Engineer: This site on a thioesterase from an Acetobacteraceae bacterium mixes hydrophobic patches with acidic and basic side chains. How does a minibinder cover the greasy parts while accommodating the charges?

The target is: MMQPIDPTIALAPHVLRVRPEWIDYNGHLNLAYYIVAFDQGVDKLFEIIGIGLDYRKNDELGTFAAETHTLYEREVKENDPLRIVCHILAVDDKRMHMFLEMFHAEEGYRAAAQEILYLHVDLKIRRVSPWPAPIRARIASLAAHCATIPVPAGVGRKITLPPPRKS

The starting binder is: QKYYSFKSFKDTIEKMVKQMSKKDRKELKEFLKEEAKFYKDYLKEKGDDDDDDDDDVLEAFLSNPDMMMQAFAKFYKEEQEKKQ

Computed backbone of the complex, before any changes:
Amino acid sequence: MMQPIDPTIALAPHVLRVRPEWIDYNGHLNLAYYIVAFDQGVDKLFEIIGIGLDYRKNDELGTFAAETHTLYEREVKENDPLRIVCHILAVDDKRMHMFLEMFHAEEGYRAAAQEILYLHVDLKIRRVSPWPAPIRARIASLAAHCATIPVPAGVGRKITLPPPRKS
Amino acid sequence: QKYYSFKSFKDTIEKMVKQMSKKDRKELKEFLKEEAKFYKDYLKEKGDDDDDDDDDVLEAFLSNPDMMMQAFAKFYKEEQEKKQ
């Protein structure tokens, strides 16, 4: 019998620190390493759902990030504590739609955000494949919980020109 | 305001690849070819034309800065896992 997932535990912010090797010559987090930090930021959630490291190693199943939109809002520096907050927006038979927020854990500002579409993949045959039913049910339960809290700022944002100013 | 050019990001990735060992570059190239297979399925499900051959899909994948950033992050994580 599959155990229920407590959403307050599963979605609790993941804390990590900016690594020295992630820093550009200006002392700020390199653009590519914002993406690395977000990818690490889902590790706890993915382990709780059952799609973490052991899922890849033992079951030869995984995920593929098929579409992303990343907002780079403020710099962070070496050894800054980051708090990664996950919000599951939707799931269907092969996909999971998420929004990720990166906060400076001490100063409280949002440094970046990422809207992301994950596909479930079979690593043995190298194809997109359906979620196993227990996994999909866990994701759906967490998405239902997320629907009871405010949608994070920036979800669904398109790159657009600002409206013309009217005098 | 912190907007970055995608071309500038591609140049950054190419610079990092040039500083990798010959073995690591070979591993990255194979990793990218395998990831492009998932991208092919994504394009089919999105409703794009699926008559493209594998080389056209790989070129499209490698030319997409968002895909390259995600592939880099995934490769980085998997390389760290091998050291554990």

Analyst: We can compare each variant with the working design, the best so far. All structures and binding effects here are inferred by computation, not observed.

Engineer: In binder helix 2, Glu34 forms a salt bridge with target Arg126, and Glu35 rests against target Phe64. What does Glu34Tyr/Glu35Leu do?

Analyst: Predicted binding is much weaker. Both replacements touch the same partners, but the salt bridge goes, as do some contacts with target Asp39. These changes don't clearly explain so large a drop.

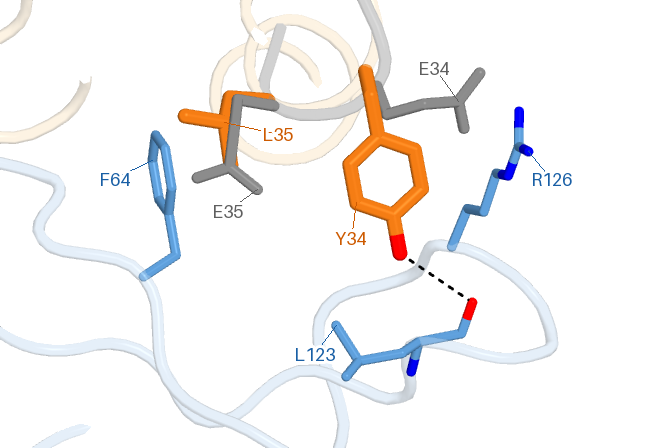
Glu34Tyr/Glu35Leu near target Phe64 and Arg126, with old side chains gray, new ones orange and target residues blue. Each close-up shows one of several predicted models, with close polar atoms joined by dashes; the text goes by what most predictions agree on, which may be fewer bonds.

Engineer: And Lys37Arg/Glu45Tyr? In that helix, Lys37 lies against target Arg126, and Glu45 pairs with target Lys94.

Analyst: The modelled interface deteriorates. Arg37 puts its positive charge close to Arg126, while Tyr45 touches target Lys94 and Arg95 without a salt bridge. Poorer charge matching is a plausible cause.

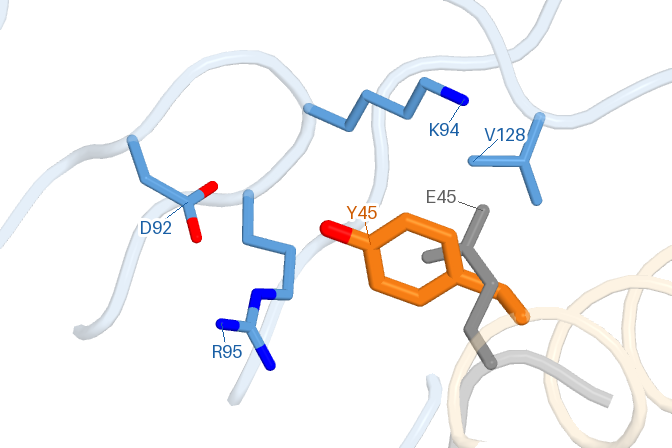
Glu45Tyr beside target Lys94 and Arg95.

Engineer: Glu35Arg/Tyr76Glu changes the glutamate against target Phe64 and a helix 4 tyrosine that hydrogen-bonds to target Trp22 and covers Tyr33 and Val36. How does it fare?

Analyst: It is disfavored by the calculation. Arg35 gains a hydrogen bond to the backbone of target Thr63, but Glu76 has no lasting contact, and binder Phe72 also leaves Tyr33 and Val36. Uncovering that hydrophobic patch probably contributes.

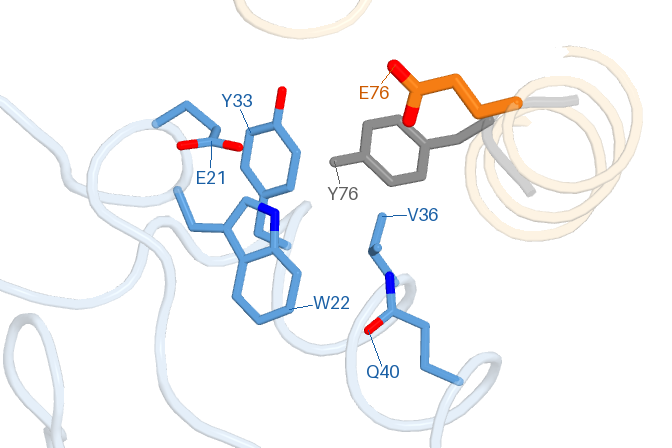
Tyr76Glu with target Trp22, Tyr33 and Val36.

Engineer: What about Glu45Gln/Lys74Glu? Glu45 pairs with target Lys94, and Lys74, in helix 4, hydrogen-bonds to the backbone of target Thr63.

Analyst: The modelled interaction gets far weaker. The binder cannot be placed reliably, so its new contacts are unknown. Glutamine cannot form a salt bridge, and glutamate cannot replace lysine as a hydrogen-bond donor; either might matter.

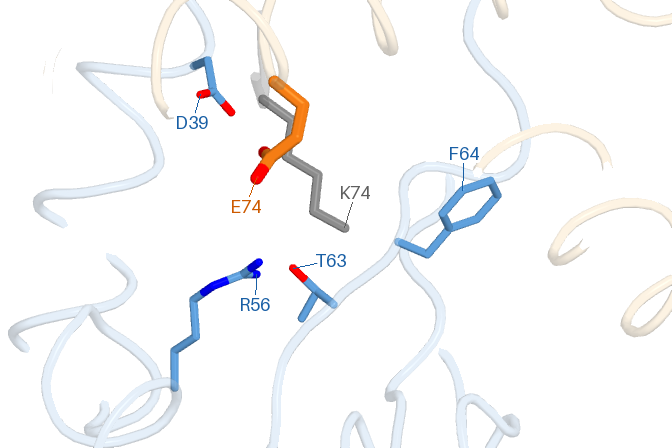
Lys74Glu with target Asp39, Arg56, Thr63 and Phe64.

Engineer: In binder helix 2, Phe38 nestles among target Phe64, Val121, Leu123, Arg126 and Arg127. Binder Asp41 pairs with Arg127 and hydrogen-bonds to the backbone of target Val128. What follows from Phe38Ile/Asp41Met?

Analyst: Predicted binding is weaker. Ile38 reaches only Phe64, and Met41 touches both arginines without aspartate's polar bonds. Lost packing and lost charge pairing may both be responsible.

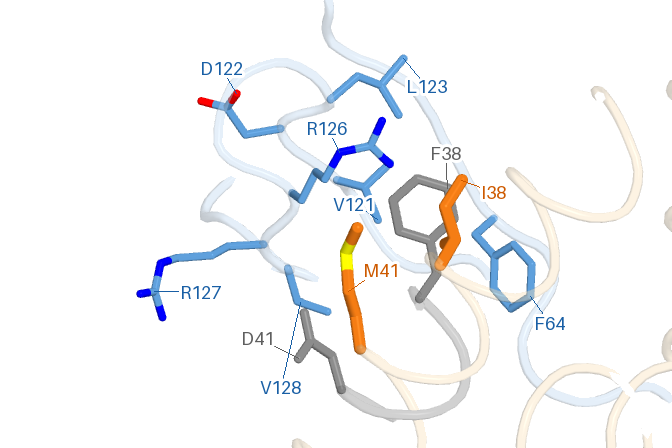
Phe38Ile/Asp41Met among target Phe64, Arg126, Arg127 and Val128.

Engineer: And Lys2Leu/Phe9Lys? Lys2, in the binder's opening loop, forms a salt bridge with target Glu75, while Phe9, in helix 1, touches target Leu31.

Analyst: The modelled interface improves, and this becomes the working design. Leu2 lies along target Tyr72, Glu73, Arg74 and Glu75, with a backbone-to-backbone hydrogen bond to Tyr72. Lys9 still touches Leu31. The closer fit of the loop may outweigh the lost salt bridge, though neither edit is tested alone.

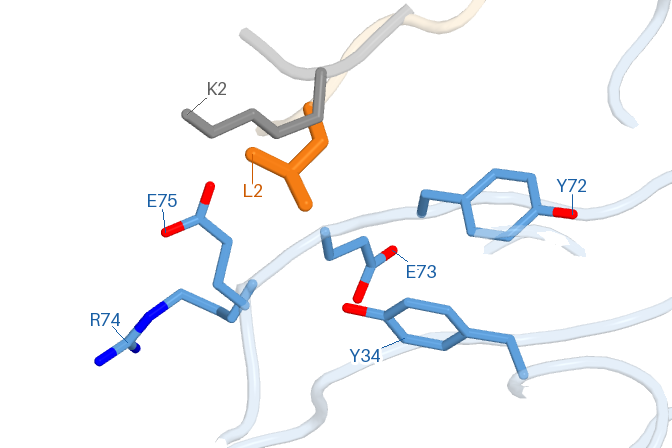
Lys2Leu alongside target Tyr72 through Glu75.

Engineer: Leu2Asn/Met67Phe replaces that loop leucine and a helix 4 methionine touching target Ala66 and Glu67. What happens?

Analyst: The calculation disfavors it. Asn2 only grazes target Tyr72 and Glu73, without the backbone bond, and Phe67 keeps just Ala66. Despite new contacts from binder Tyr3, the result suggests that leucine's packing helps seat the loop.

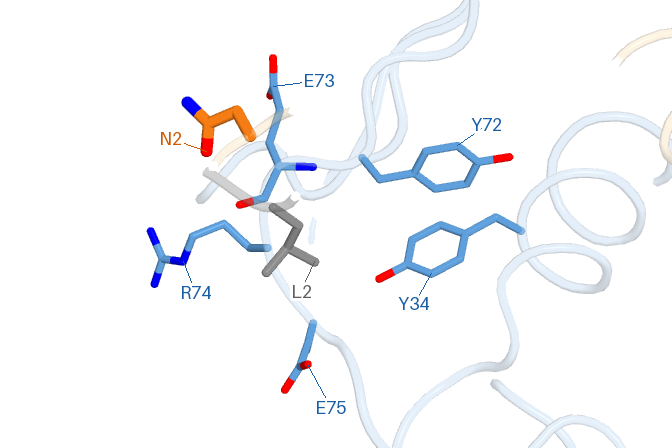
Leu2Asn alongside target Tyr72 through Glu75.

Engineer: What of Lys9Ala/Lys37Ala, shortening the lysines against target Leu31 and Arg126, respectively?

Analyst: The modelled interaction gets weaker. Ala9 has no persistent partner, Ala37 hardly reaches Arg126, and binder Glu34 and Glu35 lose their salt bridges to it. Lysine's long hydrocarbon stem may provide packing that alanine cannot.

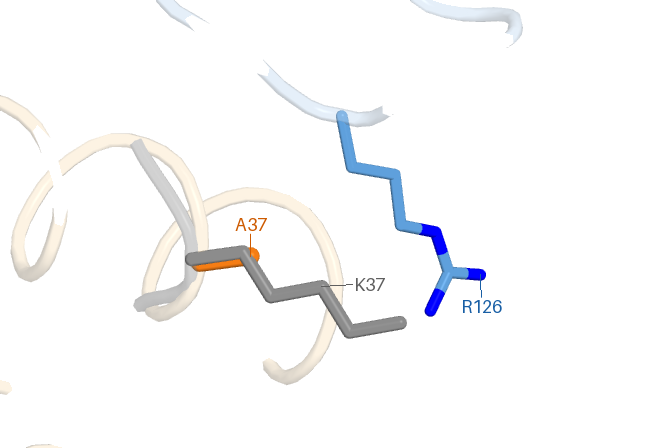
Lys37Ala beside target Arg126.

Engineer: Lys9Phe/Phe38Leu restores the original residue where lysine touches target Leu31, and changes the ring lying between target Phe64 and Arg127. How does that compare?

Analyst: Predicted binding weakens. Phe9 now merely brushes target Tyr72. Leu38 retains target Phe64, Val121 and Arg126 but misses Leu123 and Arg127, so it may fill the space less well than a ring.

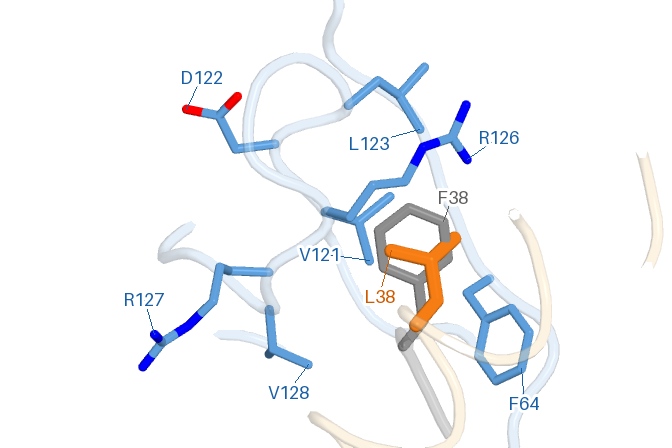
Phe38Leu among target Phe64, Val121, Leu123 and Arg126.

Engineer: And Gln1Glu/Phe38Ala? That changes the same ring, plus the binder's first residue, which skims target Tyr72 and Glu73.

Analyst: Here the modelled interface deteriorates. Glu1 grazes Glu73, and Ala38 touches only target Phe64. Isoleucine, leucine and alanine all lose contacts here, suggesting that phenylalanine's size and shape matter, although each comes with another edit.

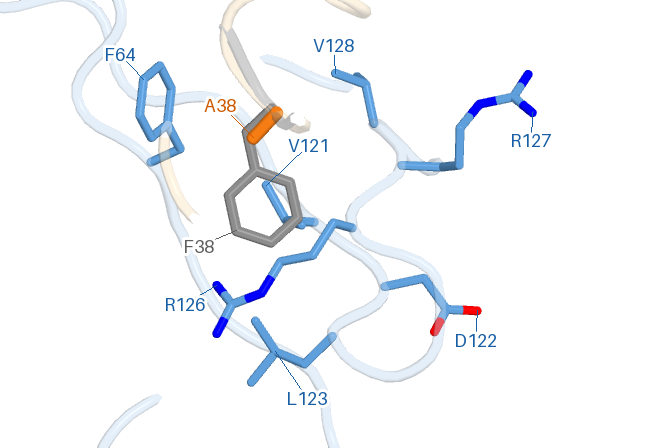
Phe38Ala among target Phe64, Val121, Leu123 and Arg126.

Engineer: Ser8, in binder helix 1, lightly touches target Leu31, while Met69, in helix 4, meets target Leu31, Ala32 and Ile35. What does Ser8Asp/Met69Leu give?

Analyst: Predicted binding is stronger, so both edits join the working design. Asp8 still only brushes Leu31, and Leu69 keeps Leu31 and Ala32 but loses Ile35. The contacts don't explain the gain. Leucine is less flexible than methionine and might cost less to hold in place.

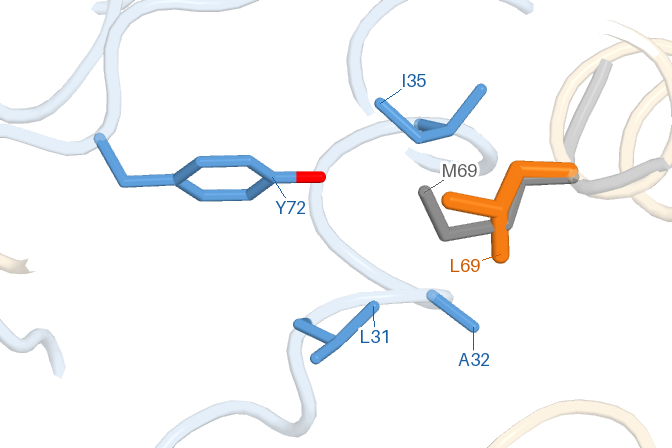
Met69Leu near target Leu31, Ala32 and Ile35.

Engineer: How about Lys15Asn/Glu81Leu? Lys15, in helix 1, has no regular target partner. Glu81, in helix 4, touches target Leu53 and pairs with Arg56, but sits near the target's acidic Asp43.

Analyst: Predicted binding is about the same, and the working design stays. Asn15 remains out of contact, and Leu81 scarcely reaches Leu53. Losing an attraction and a repulsion together may roughly cancel.

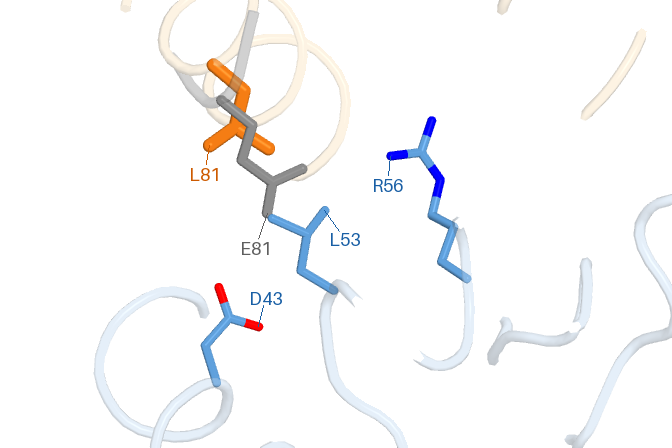
Glu81Leu with target Asp43, Leu53 and Arg56.

Engineer: In binder helix 2, Phe31Leu/Glu34Met changes a residue with no stable target contact and the glutamate paired with target Arg126. The result?

Analyst: The calculation shows no real preference, so neither edit is kept. Binder Leu31 stays off the target, while Met34 lies against target Leu123 and Arg126. That packing may compensate for the salt bridge.

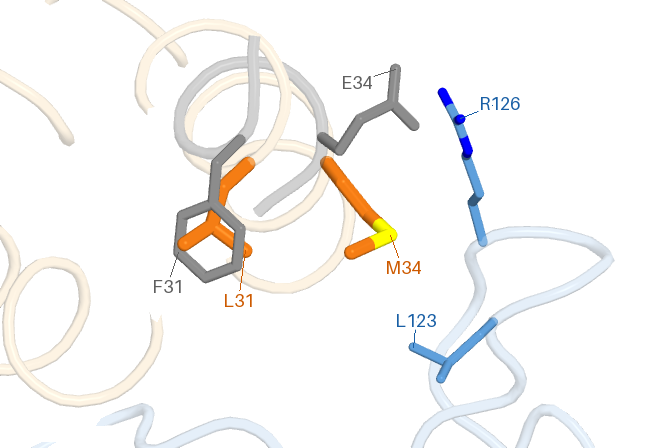
Phe31Leu/Glu34Met with target Leu123 and Arg126.

Engineer: And Tyr3His/Lys15Asn, in the opening loop and helix 1, where neither residue consistently touches the target?

Analyst: The modelled interaction is essentially unchanged, and the edits are not adopted. Neither replacement engages the target, which probably explains it.

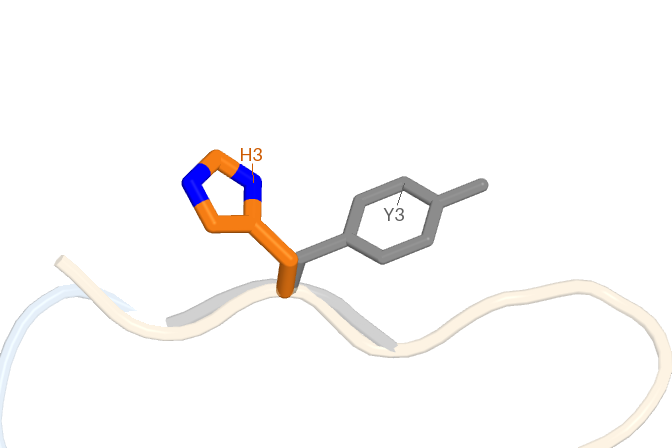
Tyr3His, with no target residue near enough to draw.

Engineer: What about Glu34Met/Phe72Tyr? Glu34 pairs with target Arg126, and Phe72, in helix 4, covers target Tyr33 and Val36.

Analyst: Predicted binding holds about level, leaving the working design in place. Met34 rests on Arg126, while binder Tyr72 keeps the ring contacts and adds a hydrogen bond to Tyr33. Such a bond may gain little when it replaces bonds to water.

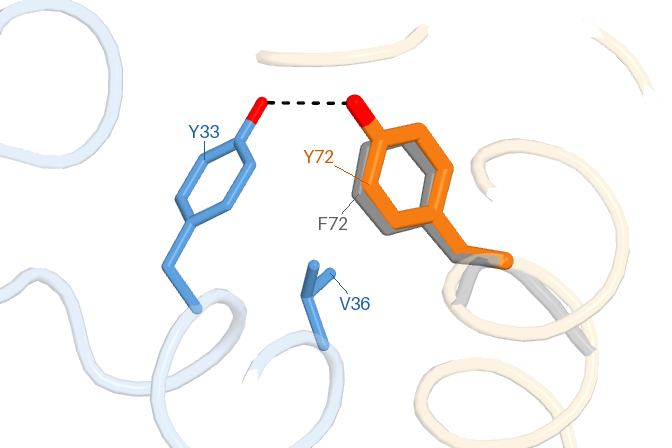
Phe72Tyr beside target Tyr33 and Val36.

Engineer: Which design comes out best overall?

Analyst: The one carrying Lys2Leu/Ser8Asp/Phe9Lys/Met69Leu. Its predicted binding is stronger than the starting binder's, and its interface is modelled with confidence.

Its sequence is: QLYYSFKDKKDTIEKMVKQMSKKDRKELKEFLKEEAKFYKDYLKEKGDDDDDDDDDVLEAFLSNPDMMLQAFAKFYKEEQEKKQ

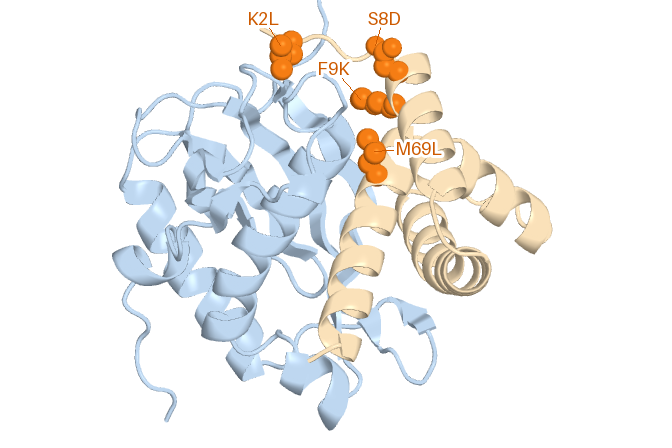
The final complex, with the target pale blue, the binder pale orange and side chains differing from the start as orange spheres.

Engineer: So what does this target want from a binder?

Analyst: With the edits always paired, individual roles remain inferences. The predictions favor Leu2 seating the binder's loop along target Tyr72 through Glu75, together with binder Lys9, and Leu69 against target Leu31 and Ala32, together with binder Asp8. They favor aromatic rings on the hydrophobic patches: binder Phe38 among target Phe64, Val121 and Leu123, and binder Tyr76, with phenylalanine or tyrosine at position 72, over target Tyr33 and Val36.

Around these, they favor keeping polar partners: binder Asp41 with target Arg127, binder Glu45 with target Lys94, and binder Lys74 with the backbone of target Thr63. Binder positions 3, 15, 31 and 81 appear tolerant of the replacements tried, as does 34 of methionine. The calculation disfavors variants that shrink binder Phe38, put glutamate at 74 or 76, neutralize Glu45, or replace Glu35 or Lys37.